Variants of a nanobody against 2-(R)-hydroxypropyl-CoM dehydrogenase

The starting design was a 118-residue nanobody modelled against a mostly helical patch of bacterial 2-(R)-hydroxypropyl-CoM dehydrogenase. Nothing here was measured; every structure and outcome is a computed prediction.

Target sequence: MLESQGRVAMVSGASRGIGRAVVERLLESGFTVSAGMRSPDALPEHPRLSRHRYDAEDLASAEGWVAGTLARHGRLDGLVNAAGINPMAGLHDADETALDALWRVNVKGPARLIRLAWPHLVAAGHGRVVNLSSLSGKRVKNANLGYAMSKFAVVALTHEVRREGWEQGIRATAVCPSFVNTDMTGHVTSWPREKMTQPADLARLIETCLLLPDEAVVAELLVNCRLEDLF

Starting design: QWQLVESGGGLVQAGGSLRLSCTASGFSFSDSLLGWYRQTAGNEREWVAFIYLSGFAAYADSVKGRFTISRDNAKNTVYLQMNSLKPEDTAVYYCAAFDFIETFRWHWGQGTPVTVSS

Predicted complex (target, then binder):
């Protein structure tokens, strides 16, 4: 296992849900955390936490966040892409606005952050990238095609990061959960919230992915709170 | 055959200015992230500034407002203008480039010493 002390991780979507749980877990384990969110004041202060504005649709905010991370902490060891959206975008919708937004936020946002972070992840020597996909990125089941397409693309992006970064010490994991007990699943009535995956448990798995040695890469981490035939 | 050659270092009084230059050859300069790092004896190399392909520049907090990084793609040269120098800025300054096209790695110059006297 890599040592958590002295490692710096960027975490997007940090104000709530999975991203917030990851920030809290990483701080507890000894990481230095650079948190990216649309409203930076949403997290309480911590000696090893810096807070930065990040909007997945705003290139300047991504540049500023990477720069702020290096200015404050001097290195970058991990990147957790947990920011995402889930508007309804069905196959028969004539209005393509939601589909475009899903592509911009769920796919292009992480890709841009990875590109900007890449030289610094290489410099660190054991760079780690975790992208939040979904089981919707592994099969089509729910009625939101646009979300599924975006999450399949995140899985593909993650495998390219693994491929291109391998000789540079970069390892990458696509984390593919089903229901996670967050505000994003607040509308779900078909499955009890206490039987959903809890954000804190997912955050422990993500922490593990960030600390695994180069020889123990997890390419995809499939997390289901219920039985499916293949998962 | 990647080469980075720094120049412009030397001795200067506190409050003075220096301009460092770094000329590159053997790689696609315009497609590289360019930066300056510095190192004092017994310490790890620390980041000072970088400039992305887009022209976006970023600075360490300790130099922000005093140092300016710029690039001239026609001359394959990156600059660091250092103003209001302090004794704490005394270090060996290294030019660095990350090549996105061929090697996908950092390339470093040999370093140029800067001494700021009080």
């Amino acid at each position: 296992m890599l040592e958590s002390q002295g490692r710096v991780a960027m975490v997007s979507g940090a104000s709530r849900g999975i991203g917030r749980a990851v920030v809290e877990r990483l701080l507890e384990s000894g990481f230095t955390v650079s948190a990216g969110m649309r409203s930076p004041d949403a997290l309480p202060e911590h000696p090893r936490l810096s807070r930065h504005r990040y909007d997945a649709e705003d290139l300047a905010s991504a540049e500023g966040w990477v720069a702020g991370t290096l200015a404050r902490h001097g290195r970058l060891d991990g990147l957790v892409n947990a920011a995402g959206i889930n508007p309804m975008a069905g196959l028969h919708d004539a209005d393509e606005t939601a589909l475009d937004a899903l592509w911009r936020v769920n796919v292009k946002g992480p890709a841009r952050l990875i590109r900007l972070a890449w030289p610094h992840l290489v410099a660190a020597g054991h760079g780690r990238v975790v992208n939040l996909s979904s089981l919707s990125g592994k099969r089509v089941k729910n009625a939101n095609l646009g979300y599924a397409m975006s999450k399949f693309a995140v899985v593909a992006l993650t495998h390219e990061v693994r491929r291109e970064g391998w000789e540079q010490g970069i390892r990458a994991t696509a984390v593919c959960p089903s229901f996670v007990n967050t505000d994003m699943t607040g509308h779900v009535t078909s499955w009890p919230r206490e039987k959903m995956t809890q954000p804190a448990d997912l955050a422990r798995l993500i922490e593990t992915c960030l600390l695994l040695p180069d020889e123990a890469v997890v390419a995809e981490l499939l997390v289901n709170c219920r039985l499916e035939d293949l998962f | 055959q990647w080469q980075l050659v720094e120049s412009g270092g030397g001795l200067v009084q506190a409050g003075g200015s220096l301009r460092l230059s770094c000329t590159a050859s053997g790689f696609s300069f315009s497609d590289s992230l360019l930066g300056w790092y510095r190192q004092t004896a017994g310490n790890e190399r620390e980041w000072v500034a970088f400039i992305y392909l887009s022209g976006f520049a970023a600075y360490a907090d300790s130099v922000k407002g005093r140092f300016t990084i710029s690039r001239d793609n026609a001359k394959n040269t990156v600059y660091l203008q250092m103003n209001s120098l302090k004794p704490e800025d005394t270090a060996v300054y290294y030019c660095a480039a990350f090549d996105f096209i061929e090697t996908f790695r950092w390339h470093w110059g040999q370093g140029t010493p800067v001494t700021v006297s009080s």

Numbering runs sequentially along each chain, without an antibody scheme. The binder's CDR2 and framework W47 lay along the target helix bearing E63, A67, L70 and A71, with CDR2 also reaching L116 and H120. CDR1 and CDR3 gathered around target P119, and CDR3 extended to a loop at target Q168. Each variant was built on the best design so far, the template, and compared with it.

The first variant swapped Y to Q at position 52 and F to A at position 56, both in CDR2. Y52 had rested on target L116 and hydrogen-bonded to its backbone and to H120, while F56 covered target E63 and A67. The predicted consequence was much worse binding. No reliable pose emerged, plausibly because losing both rings removed too much packing surface.

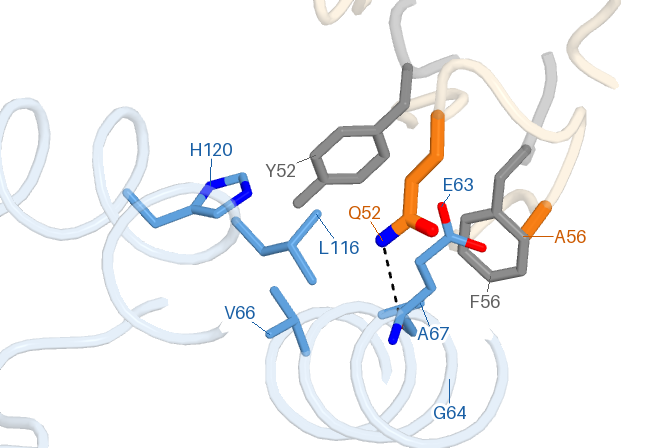
Y to Q at position 52 and F to A at position 56 near target E63, A67, L116 and H120, with old side chains gray, new ones orange and target residues blue. These views use one predicted model apiece and draw its polar contacts as dashes; the text goes by what most predictions agree on, which may be fewer bonds.

Next came F to L at position 50 in CDR2 and F to V at position 98 in CDR3. F50 had touched target A67, L70 and H120, and F98 target W118, P119 and V122. Swapping these in left a far weaker predicted binder. It could not be placed with confidence, suggesting that hydrophobicity without the ring was insufficient at one or both sites.

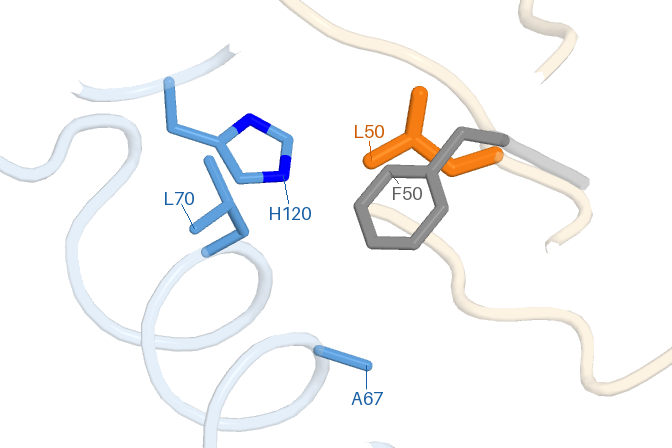
F to L at position 50, beside target A67, L70 and H120.

Another variant paired L to T at position 53, which had no steady target contact, with W to F at position 106. In CDR3, W106 had lain against target P119 and A123 and hydrogen-bonded to the P119 backbone. With both introduced, the modelled complex was about as tight, and the template stayed. F106 kept the packing without the bond, and binder D61 picked up target A71. The indole's hydrogen bond seemed dispensable in this setting.

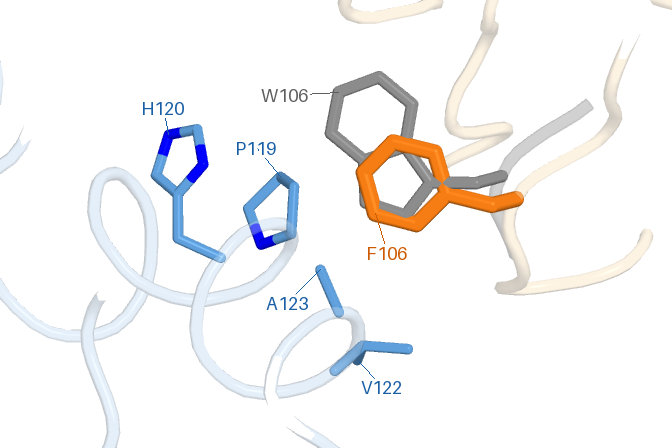
W to F at position 106, beside target P119, H120, V122 and A123.

Y to I at position 59 came with F to Y at position 100. Y59 in CDR2 had only grazed target A71, and F100 in CDR3 had sat on target P119. Predicted binding improved, and this became the template. I59 still grazed A71, while Y100 kept P119, leaned on target R115 and hydrogen-bonded to its backbone. Binder F56 and D61 also gained contact with target G64 and A71, respectively. The added hydroxyl was an attractive explanation, though the swaps were not separated here.

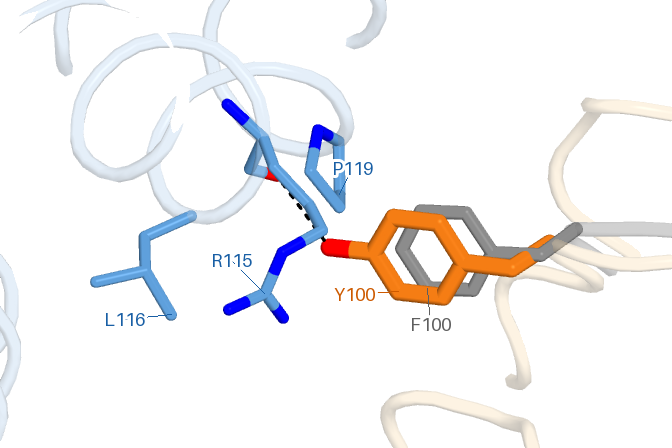
F to Y at position 100, beside target R115, L116 and P119.

In CDR1, L to W at position 33 replaced a leucine that rested on target P119. The swap made for a much weaker binder in the prediction. W33 reached target R115 as well as P119, and binder F50 and W106 gained target P119 and V122, respectively. However, Y100 lost its hydrogen bond and its P119 contact, and F50 lost target L70. The bulky indole probably crowded its neighbours out of position.

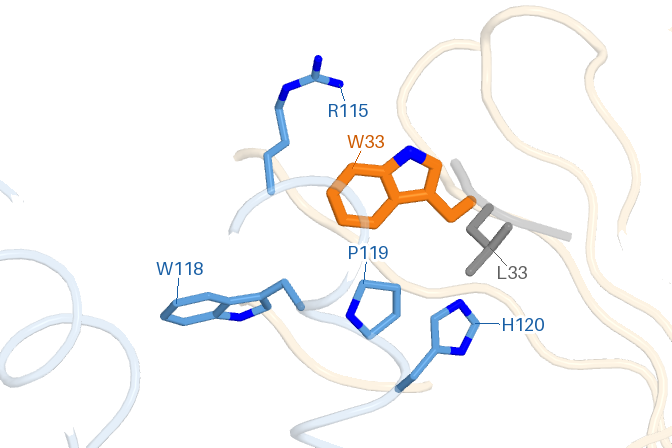
L to W at position 33, beside target R115, W118, P119 and H120.

L to M at position 33 was then combined with F to I at position 50. In the template, L33 touched target P119, and F50 touched target L70 and H120. When these were introduced, the computed complex was far weaker. There was no trustworthy pose to inspect, though a branched isoleucine may have been a poor substitute for a flat ring.

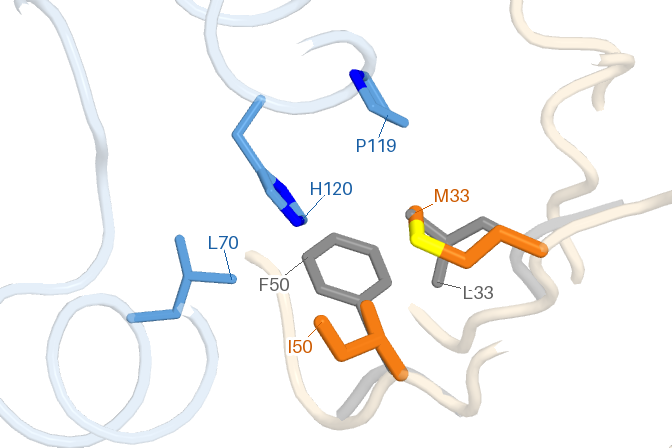
L to M at position 33 and F to I at position 50, beside target L70, P119 and H120.

Adjacent CDR2 swaps followed, A to P at position 58 and I to V at position 59. A58 had contacted target A67, and I59 had brushed target A71. Binding was predicted to worsen sharply, and the binder found no convincing placement. Proline lacks an amide hydrogen and restricts the backbone, so it may have distorted this strand.

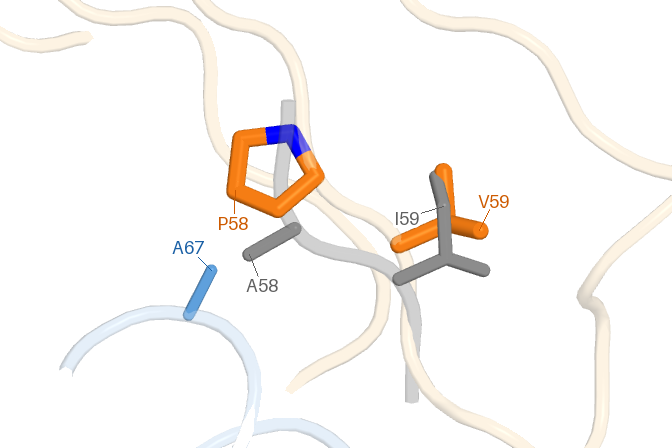
A to P at position 58 and I to V at position 59, with target A67.

The next variant carried A to F at position 58 and F to R at position 104. A58 had touched only target A67, while F104 in CDR3 made a backbone hydrogen bond to target Q168. Swapping in the pair gave a stronger predicted binder, which became the template. F58 spanned target A67 and L70, and R104 kept the backbone bond while adding a salt bridge to target E164. Broader hydrophobic cover, charge pairing or both could have accounted for the gain.

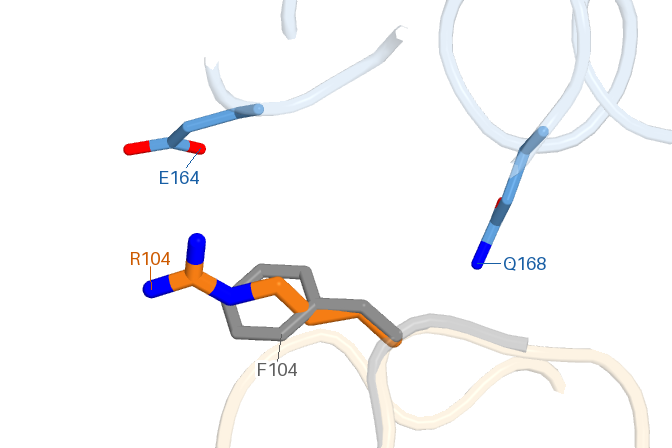
F to R at position 104, beside target E164 and Q168.

I to Y at position 59 put the starting residue back where isoleucine by now had no steady target contact. With tyrosine introduced, the modelled complex was tighter, and the swap was carried forward. Y59 only skimmed target A71, so the contacts did not explain this. The result did suggest that Y100, rather than I59, had driven the earlier gain.

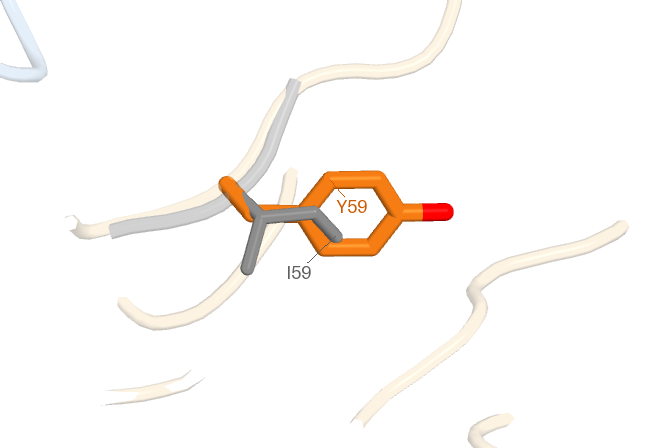
I to Y at position 59, with no target residue close enough to draw.

Y to L at position 52 was tried with Y to R at position 59. Y52 had held its hydrogen bonds to target L116 and H120, and Y59 its glancing contact with target A71. The computed effect was a large loss of binding. L52 lay against target E63 instead of L116 and H120, while R59 remained marginal. The lost bonds were a likely cause, though position 59 had already mattered without much contact.

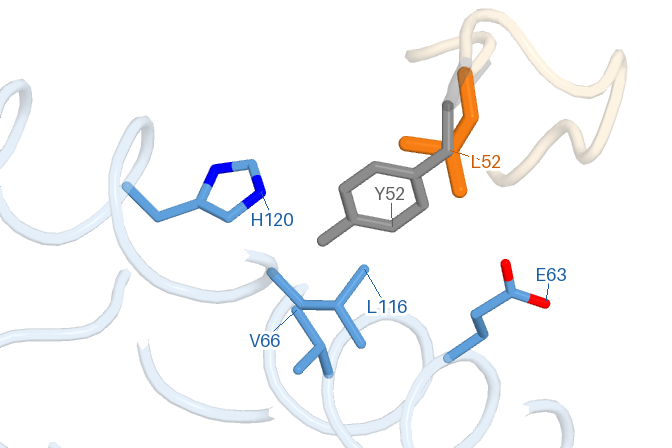
Y to L at position 52, beside target E63, V66, L116 and H120.

Within CDR3, F to M at position 98 accompanied W to V at position 106. F98 had covered target W118, P119 and V122, and W106 had both packed against and hydrogen-bonded to P119. These swaps left a binder expected to be far weaker. No dependable pose remained, perhaps because the surface around the target proline needed broad rings against it.

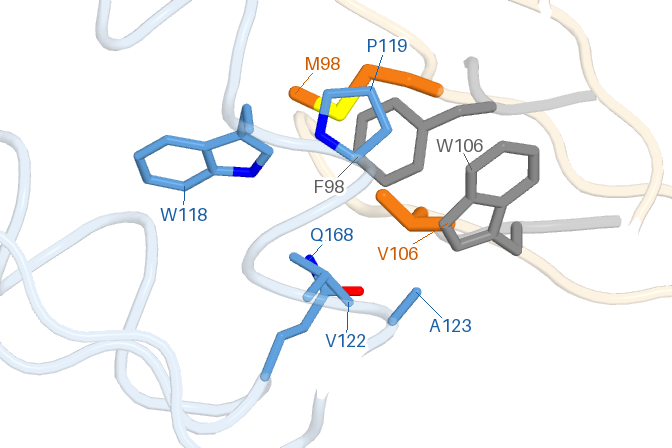
F to M at position 98 and W to V at position 106, beside target W118, P119, V122 and A123.

Then came F to M at position 58 with W to F at position 106. F58 had lain across target A67 and L70, and W106 against target P119. Once both were in, the predicted complex was much weaker. Both new residues kept those partners, but the bond to the P119 backbone disappeared, binder F56 lost target G64, and binder D61 gained target A71. Since F106 had been tolerated earlier, suspicion fell on the flexible methionine, although the template had changed in between.

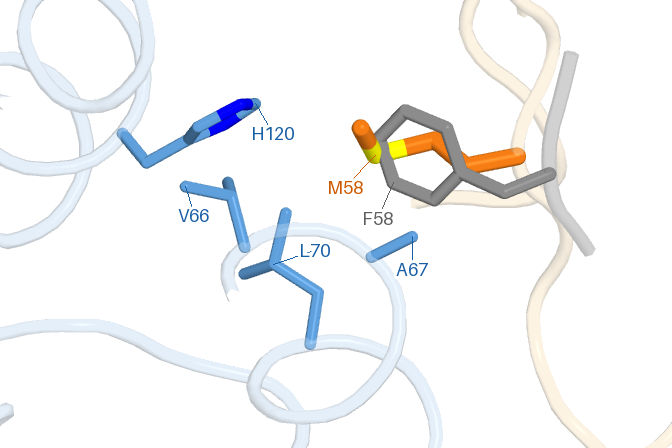
F to M at position 58, beside target V66, A67, L70 and H120.

Y to F at position 52 was paired with R to F at position 104. Y52 had hydrogen-bonded to target L116 and H120, and R104 had engaged target E164 and Q168. Predicted binding fell steeply, with no credible pose. The tyrosine hydroxyl and the arginine charge went together, and either loss could have contributed.

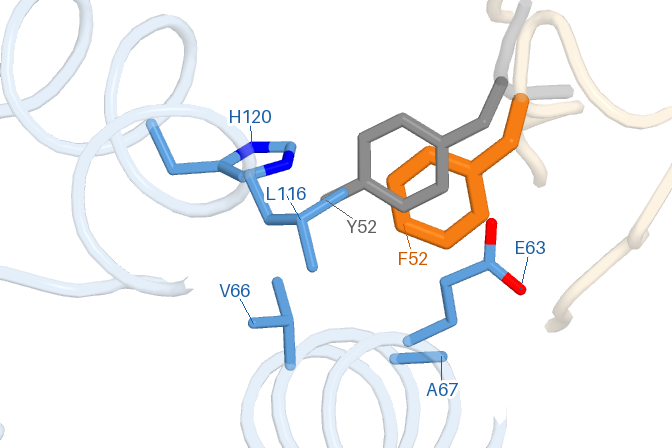
Y to F at position 52, beside target E63, A67, L116 and H120.

F to M at position 58 was also combined with F to V at position 98. The former ring had covered target A67 and L70, the latter target W118, P119 and V122. Swapping both produced a far weaker binder in the model, and its placement was uncertain. Each swap had appeared in another poor pair, consistent with a need for rings here, but neither was tested alone.

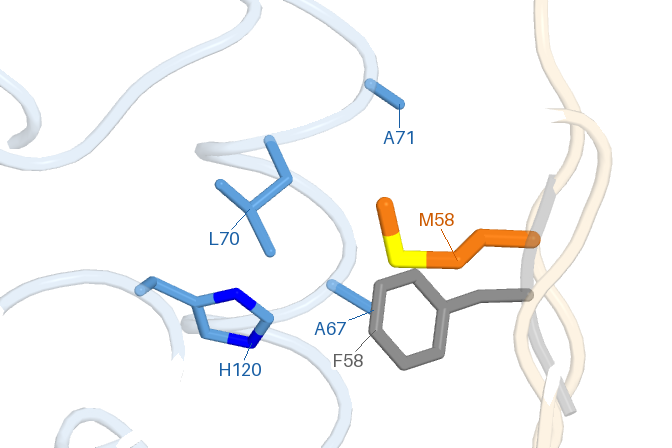
F to M at position 58, beside target A67, L70, A71 and H120.

Y to N at position 52 changed only the tyrosine bridging target L116 and H120. When asparagine was introduced, the computed complex was much weaker. N52 hydrogen-bonded to target E63 and gave up both original partners. Together with the glutamine, leucine and phenylalanine variants, this suggested that the site needed both the ring's reach and its hydroxyl.

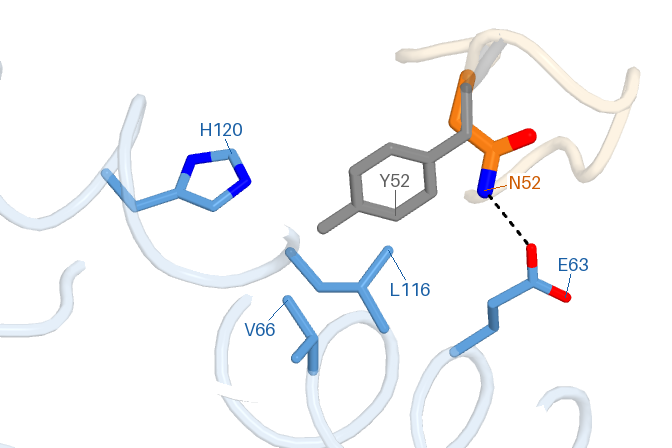
Y to N at position 52, beside target E63, V66, L116 and H120.

The best design overall was therefore the template with Y59 restored, differing from the start by A to F at position 58, F to Y at position 100 and F to R at position 104. It was predicted to bind far better than the start, with a confidently modelled interface.

Final design: QWQLVESGGGLVQAGGSLRLSCTASGFSFSDSLLGWYRQTAGNEREWVAFIYLSGFAFYADSVKGRFTISRDNAKNTVYLQMNSLKPEDTAVYYCAAFDYIETRRWHWGQGTPVTVSS

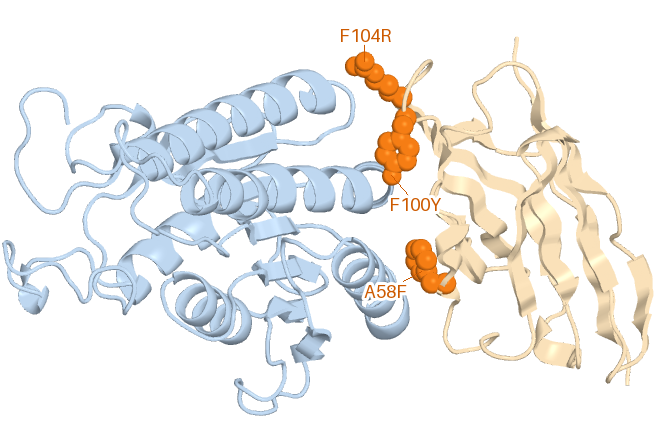
The whole final complex, with the target pale blue, the binder pale orange and side chains that differ from the start as orange spheres.

Against this target, the predictions favored a broad aromatic face with a few well-placed polar groups. In CDR2, that meant tyrosine at 52 to bridge target L116 and H120, and phenylalanines at 50, 56 and 58 along the helix from target E63 to L70. Binder W47 and S54 also contacted that helix but were never varied, and tyrosine was preferred to isoleucine at 59 despite little contact. Around target P119, the favored set was a modest leucine at 33, rings at 98 and 106, and tyrosine at 100 reaching the target R115 backbone, with arginine at 104 paired to target E164. Several of these preferences rested on paired swaps. The predictions argued against replacing Y52 or putting tryptophan at 33 and, less directly, against proline at 58 or trading interface rings for smaller or more flexible aliphatic side chains.